# Design review: a minibinder against the kinase RsbW

This site on the serine/threonine-protein kinase RsbW from *Rhizorhabdus histidinilytica* posed a problem of mixed chemistry. Its helices presented nonpolar side chains among glutamates and arginines, so a binder had to cover a hydrophobic surface while accommodating charges of both signs.

Target sequence: MAESHHASRNARLEEVRALAAFMVSRCEAAGLSADIIAELELALVEAANNIVIHGYEGREDGDIGLTVRIDAERVELELTDRGLPVAADALQPRPVAPDAESGRGMAIIHACVDHVGYHRANGINHLVLIKRINPSADGG

Starting minibinder, 87 residues: GIDDKIREAILYYIENPKKKSLKELYEKALKIVGSEEALREFAIVAKRKTDEEAKELLKELGGDITVEQLHLFARDFLYMDILKRKQ

Folding the sequences together gives this model.
Amino acid sequence: MAESHHASRNARLEEVRALAAFMVSRCEAAGLSADIIAELELALVEAANNIVIHGYEGREDGDIGLTVRIDAERVELELTDRGLPVAADALQPRPVAPDAESGRGMAIIHACVDHVGYHRANGINHLVLIKRINPSADGG
Amino acid sequence: GIDDKIREAILYYIENPKKKSLKELYEKALKIVGSEEALREFAIVAKRKTDEEAKELLKELGGDITVEQLHLFARDFLYMDILKRKQ
């Protein structure tokens, strides 16, 4: 990775915007397009909100860590938390009716990024979101 | 002006008087606002607002719109914009 930047905030919904602003600032400094940044921001907010709501479930002593890694080929967002483990099927995009108000978060994340990865080690959840900066290079 | 059109689009989304799908609401909002770029830029800015900043935006925008409704509108319409561009 050419660049790596880390921030941590309390696991509260109002603090998620600070993580997003941190990520946006790093991506802007790296010269990424506004469209790429907006998609990363949307994915990050949905993922962090899931951690607050489902990982910590109202606990006040939890944190969310964010590591932003940027190189010439991709942006990687790694979210870390000590909340509840995430079930494997919860990370799959689900067919959700377009008018459904809930359940849309993972569909949004997968629409915004190219890869969603998860592992848990030493009581820490690691959620990894990867977006390629050159979206046509892989050949579709 | 454009603020009036954006307010109208948000109110239609909230009220959803004909129980249309999100895609249909997005297309209606595009017609009301008349600019894909203006709608996207508003949604990006609105999504980034804190609760206090959103309250100030809503004072200027007008209408009976809550902070939660503004943020949900922004999220949903950015999602639709992304899906449209990837098709």

All structures were computed, and each swap's effect was inferred from the modelled interface rather than measured.

Initially, the binder's helix 5 ran along target residues E39, L42 and E46 and the stretch from R104 to A111. Its helix 3 met target A38 and E41, the following loop reached target R17, and helix 2 touched target R104. Each variant was made from, and compared with, the best design so far.

## The charged contacts of helices 3 and 5

R48Y was predicted to destabilize the complex severely. On binder helix 3, R48 had rested against target E41 and formed a salt bridge with it. Tyrosine offered bulk without positive charge, and probably could not replace that pairing. The variant could not be placed reliably on the target, so its contacts were unknown.

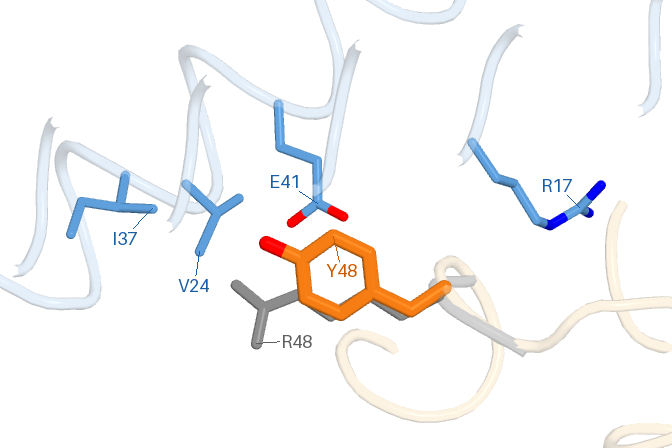
R48Y overlaid on the earlier pose, with the old side chain gray, the new one orange, and target R17, V24, I37 and E41 blue. These views use one predicted model apiece and draw its polar contacts as dashes; the description keeps to bonds found in a majority of the models.

T50M/K86I brought a large predicted loss of stability. Binder loop residue T50 had only grazed target R17, whereas K86 on helix 5 had made a salt bridge with target E39 and a hydrogen bond to the backbone of target A111. Isoleucine's side chain could do neither, but no dependable pose emerged and the swaps' effects could not be separated.

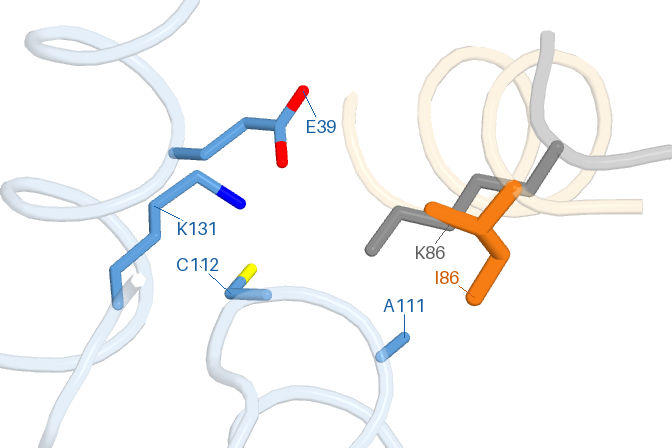
K86I overlaid on the earlier pose, near target E39, A111, C112 and K131.

K86W alone was also predicted to destabilize the complex greatly, and left the binding arrangement uncertain. A rigid, neutral ring was presumably a poor substitute for a flexible amine that could reach both a carboxylate and a backbone carbonyl.

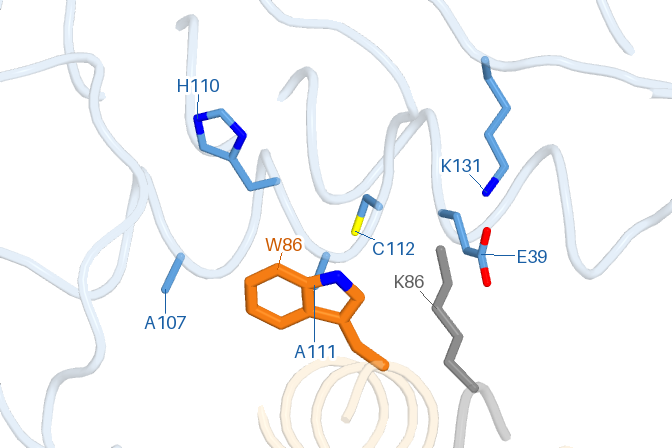
K86W beside target E39, H110, A111 and K131.

With L22R/R48K, predicted stability fell sharply. L22 on binder helix 2 had lain against target R104, where arginine risked charge repulsion. Lysine at binder position 48 kept the charge facing target E41 but gave up arginine's reach and branched tip. Either swap could have mattered, and the modelled pose was too uncertain to tell.

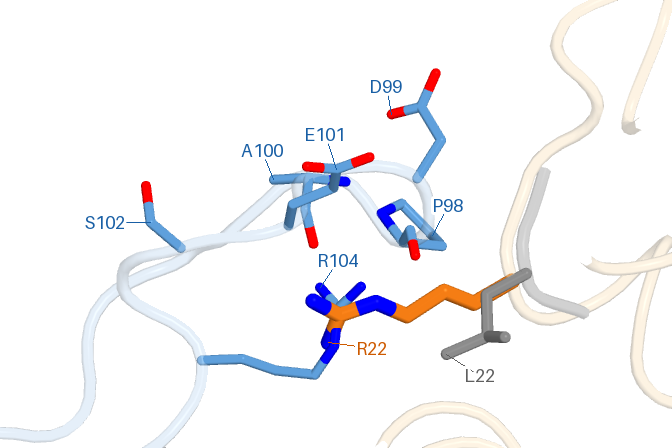
L22R overlaid on the earlier pose, near target D99, A100, E101 and R104.

R75H was predicted to be strongly destabilizing. From binder helix 5, R75 had contacted target L42 and I108 and paired with target E46, despite the nearby positive charge of target R104. The variant had no reliable pose, but histidine, shorter and mostly neutral, seemed unlikely to fill both the nonpolar and the ionic role.

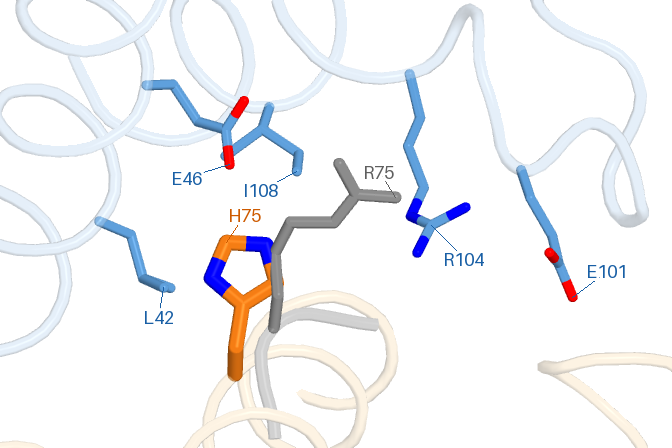
R75H among target L42, E46, R104 and I108.

## The rim near target R17 and R104

The D51E/L83Q variant was predicted to destabilize the complex. Binder position 51, on helix 4, lost its faint contact with target R17, while Q83 on helix 5 brushed target A111 as leucine had. Other contacts with target R17 and R104 appeared, but binder Y79 came away from target R104 and A107. That loss of aromatic packing may have outweighed the gains.

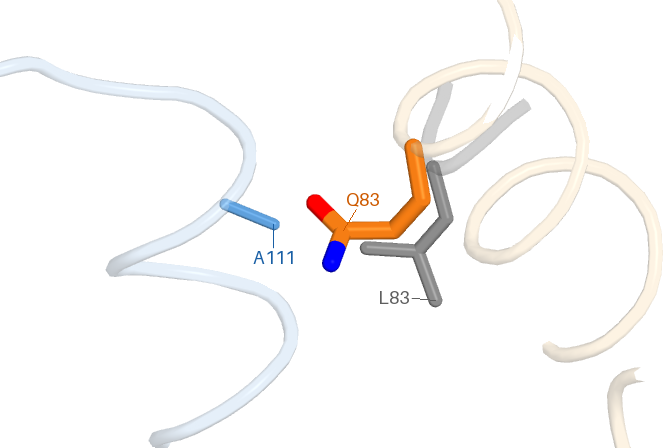
L83Q beside target A111.

L22M/K23L also lowered the predicted stability. On binder helix 2, methionine still lay against target R104, and position 23 had no lasting target contact before or after. The contacts did not explain the decline.

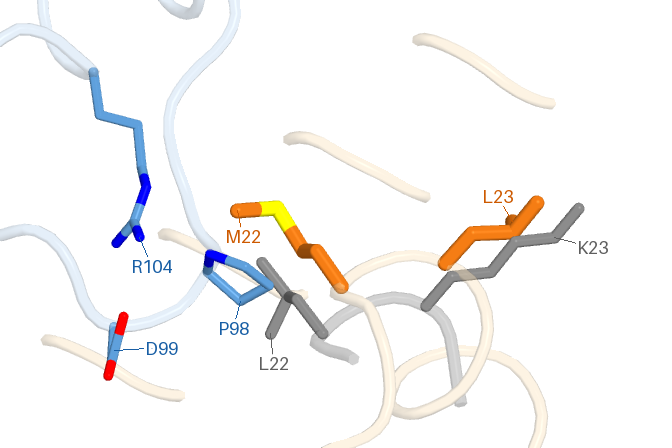
L22M/K23L with target P98, D99 and R104.

A single swap, L22F, was likewise predicted to destabilize the complex. Leucine's contact with target R104 gave way to an unresolved binding arrangement. Since phenylalanine was also nonpolar, shape seemed to matter here beyond hydrophobicity.

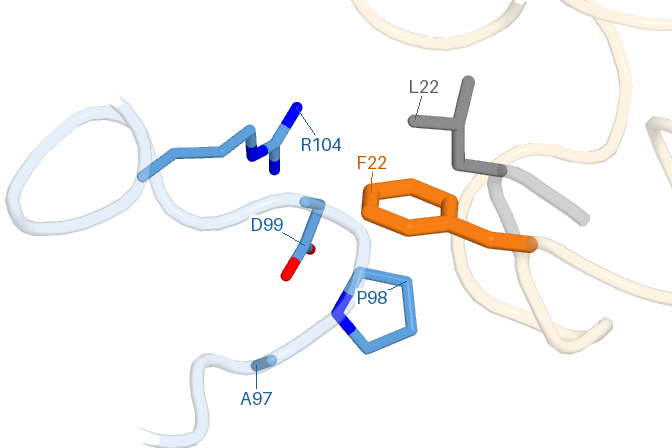
L22F near target A97, P98, D99 and R104.

K49Y left the predicted stability essentially unchanged and was not carried forward. Binder K49 had hydrogen-bonded to target R17 through its backbone, while tyrosine only skimmed that residue. This loop position appeared to depend little on the lysine side chain.

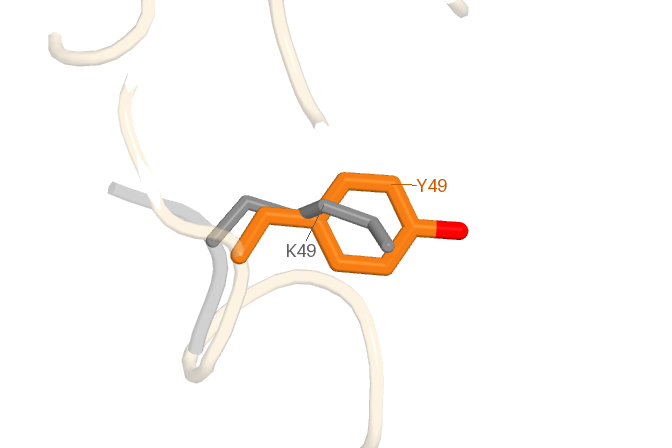
K49Y, with no target residue close enough to draw.

For L22R/L78H, the prediction was a less stable complex. Binder R22 contacted target D99 and R104 and hydrogen-bonded to the backbone of target A100, but brought its charge close to that of R104. On helix 5, H78 pressed against target A38 and L42, where leucine had only grazed L42. Binder K47 gained a salt bridge with target E41, while binder R75 lost contact with target I108. Repulsion or disturbed packing may have cost more than the additions supplied.

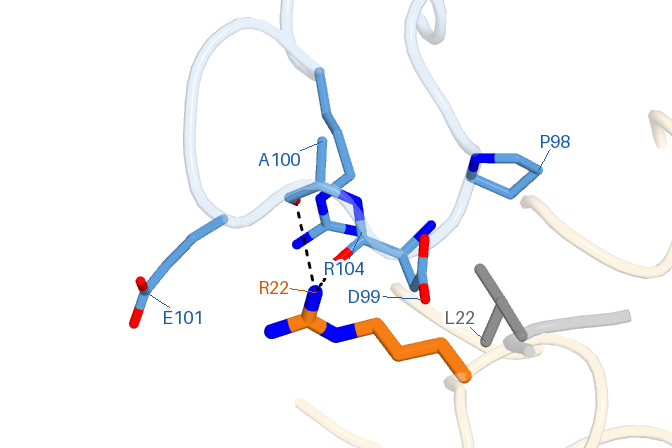
L22R beside target D99, A100, E101 and R104.

## The surface around target E39, L42 and A111

I82A was predicted to stabilize the complex greatly, and replaced the starting sequence as the best design so far. On binder helix 5, alanine kept isoleucine's contacts with target E39 and A111. Binder L83 and K86 now settled against A111 too, and K86 gained a hydrogen bond to the backbone of target H110, although binder H71 lost its bond to target R17. Removing a bulky, branched side chain probably let this end of the helix sit closer.

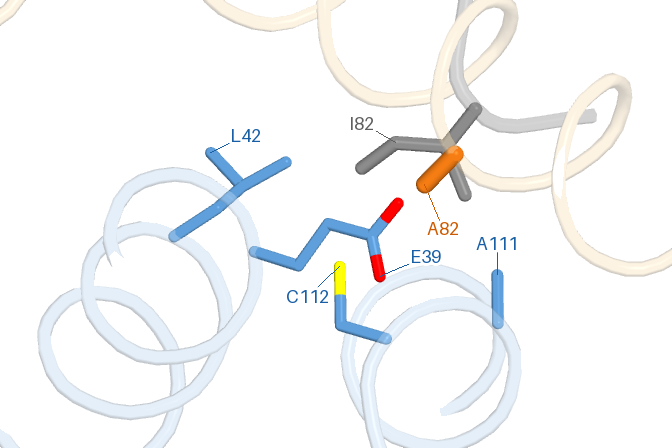
I82A facing target E39, L42, A111 and C112.

Added to that design, K47A was predicted to destabilize the complex markedly. On binder helix 3, lysine had made only glancing contacts with target R17, L42 and V45, and alanine retained just the one with R17. Such light contacts did not account for so large an effect, though a positive charge near the target's acidic helix may have helped.

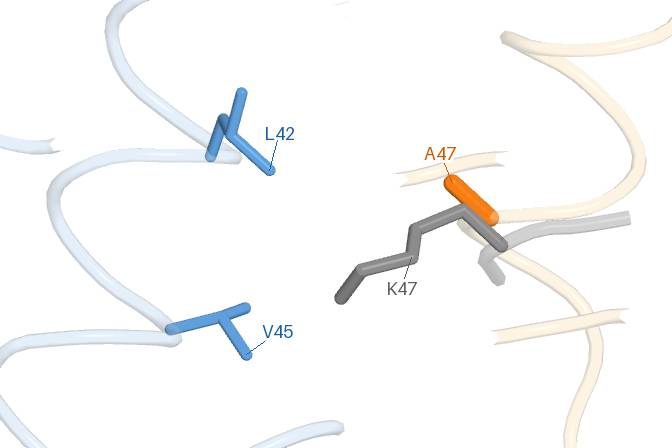
K47A near target L42 and V45.

R48I/K86R caused a steep drop in predicted stability. Isoleucine removed the charge that binder R48 had offered target E41. Arginine preserved the charge at binder position 86, but its broader tip may have fitted poorly where lysine had bonded to the backbone of target H110 and V113. No trustworthy pose was found, and neither swap could be singled out.

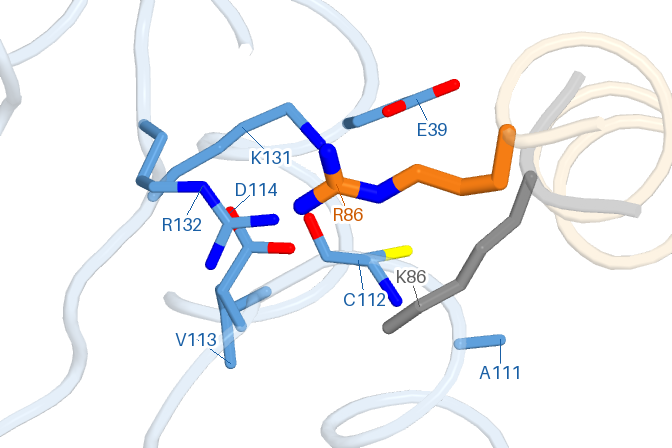
K86R overlaid on the earlier pose, near target E39, A111, V113 and K131.

## The region around target E46 and along helix 5

R75A was predicted to destabilize the complex heavily, and the binder's placement became uncertain. A methyl group could hardly reproduce binder R75's salt bridge with target E46 or its reach to target I108. As with histidine, relieving the like-charge encounter with target R104 apparently did not compensate.

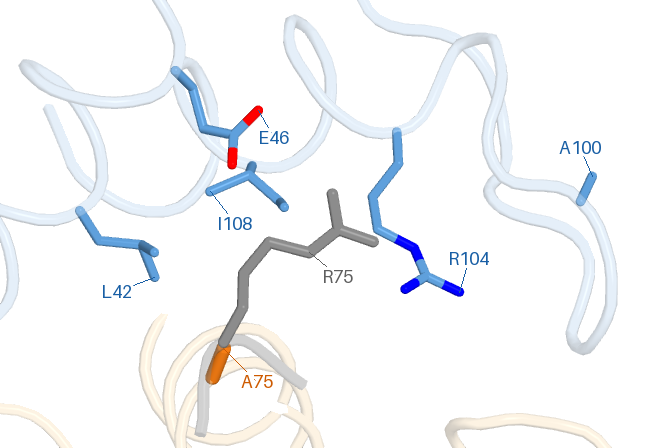
R75A among target L42, E46, R104 and I108.

Predicted stability was also far lower with R40K/R75M. On binder helix 3, K40 formed a salt bridge with target D35, which arginine had scarcely reached. Binder M75 lay against target L42 but lacked the old links to target E46 and I108. Binder K49 also lost its hydrogen bond to target R17, and Y79 its packing against target R104. Although the swaps were not separated, the result fitted a need for charge as well as length at position 75.

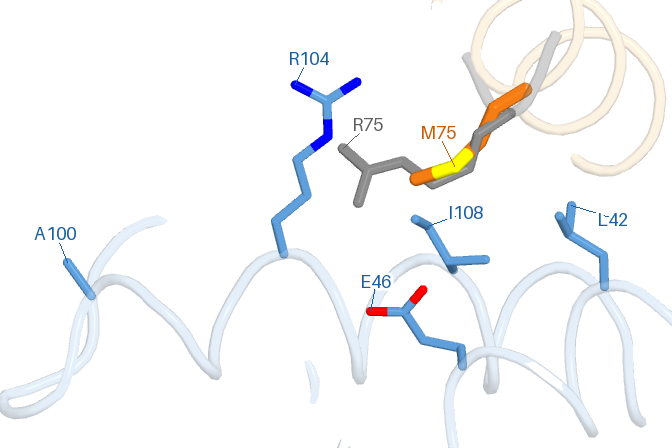
R75M with target L42, E46, R104 and I108.

A82K was predicted to destabilize the complex substantially. The new lysine kept the contacts with target E39 and A111, reached target C112 and formed a salt bridge with E39, but it also approached the positive target K131. Binder L83 and K86 lost their packing against target A111, and K86 its bond to the target H110 backbone. These were the very contacts gained with alanine, suggesting that close approach was worth more than an added ion pair.

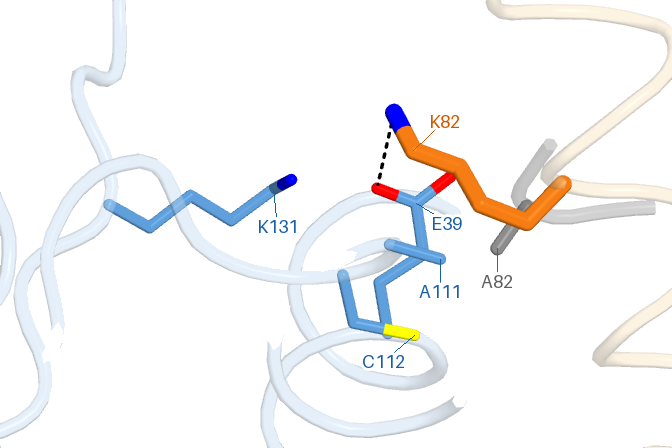
A82K facing target E39, A111, C112 and K131.

The K49R/R75N variant gave a much less stable complex in the prediction, with no well-defined pose. Binder position 49 kept its charge and had earlier tolerated tyrosine. Suspicion therefore fell on the short, neutral asparagine, which could not form R75's salt bridge with target E46, although this swap was not tested alone.

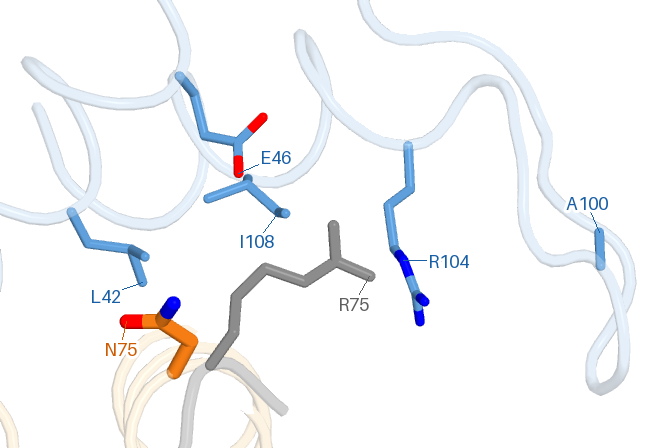
R75N near target L42, E46, R104 and I108.

## The binder's body and the edge near target A38

Together, L11I/L72A were predicted to stabilize the complex, and both joined I82A in the best design so far. Neither binder position, 11 on helix 1 or 72 on helix 5, made persistent contact with the target before or after. Altered packing within the binder was a possible cause, but the contacts did not explain the gain or show which swap produced it.

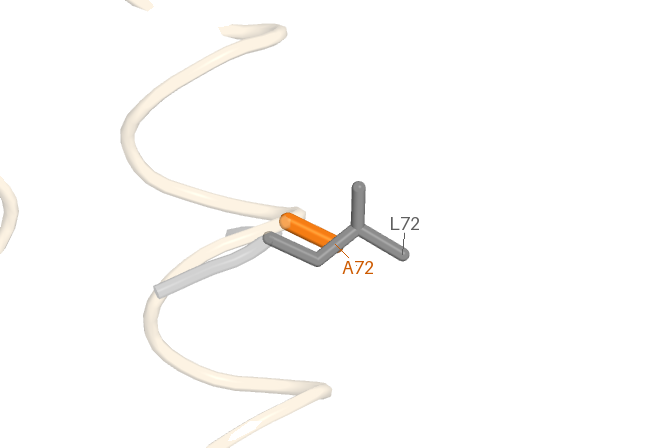
L72A, with no target residue close enough to draw.

L78V was predicted to destabilize the complex severely. On binder helix 5, valine sat against target A38 and L42, where leucine had just brushed L42. Binder K47 and R48 gained salt bridges with target E41 and E28, respectively. However, R48 lost its packing against target E41 and its backbone hydrogen bond to target R17, and binder L22 left target R104. The shorter, beta-branched side chain may have shifted the binder into a less favorable position.

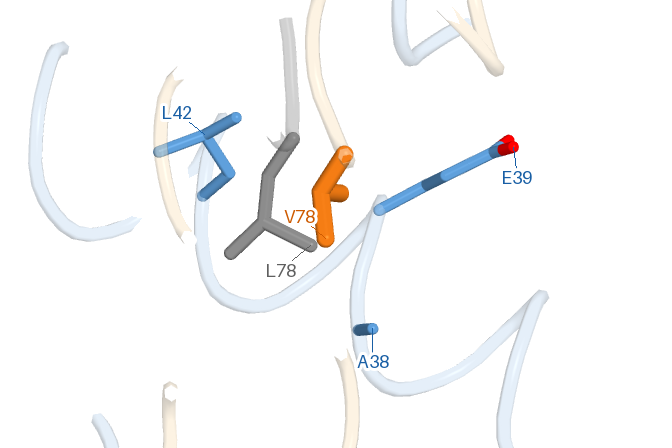
L78V beside target A38, E39 and L42.

## The interface as a whole

The best design overall carried L11I/L72A/I82A and was predicted to form a far more stable complex than the starting design, with a confidently modelled interface.

Final sequence: GIDDKIREAIIYYIENPKKKSLKELYEKALKIVGSEEALREFAIVAKRKTDEEAKELLKELGGDITVEQLHAFARDFLYMDALKRKQ

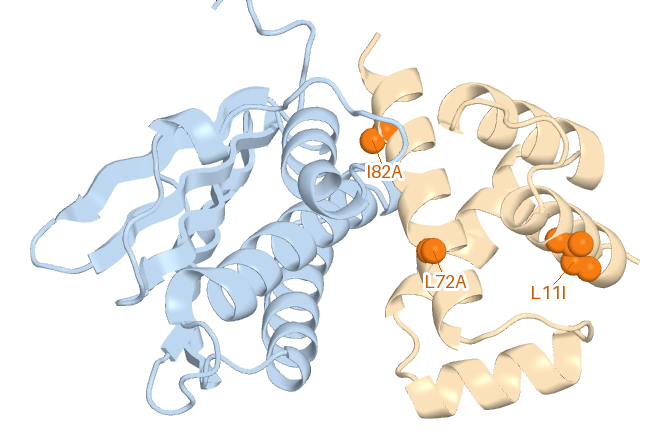
The whole final complex, with the target pale blue, the binder pale orange and side chains that differ from the start as orange spheres.

The predictions favored a binder whose helix 5 sat close against target A111, with a small residue at position 82, L83 packed alongside, and K86 reaching the backbone of target H110 and V113. They also favored arginines at binder positions 48 and 75, which combined packing with salt bridges to target E41 and E46, respectively. Every variant that replaced R48, R75 or K86 was predicted to be much less stable. Leucine remained the preferred choice at binder positions 22 and 78, as did lysine at 47, and the I11/A72 pair helped without steady target contact.

Other binder residues supported the modelled interface but were never varied: I44 against target A38, Y79 across target R104, A107, I108 and A111, and D76 and R85 in salt bridges with target R104 and E39, respectively.

The predictions argued against bulk at binder position 82, against neutralizing positions 47, 48, 75 or 86, and against assuming that a lightly touching residue was free to change. Variants that gained a salt bridge while giving up existing packing consistently fared worse.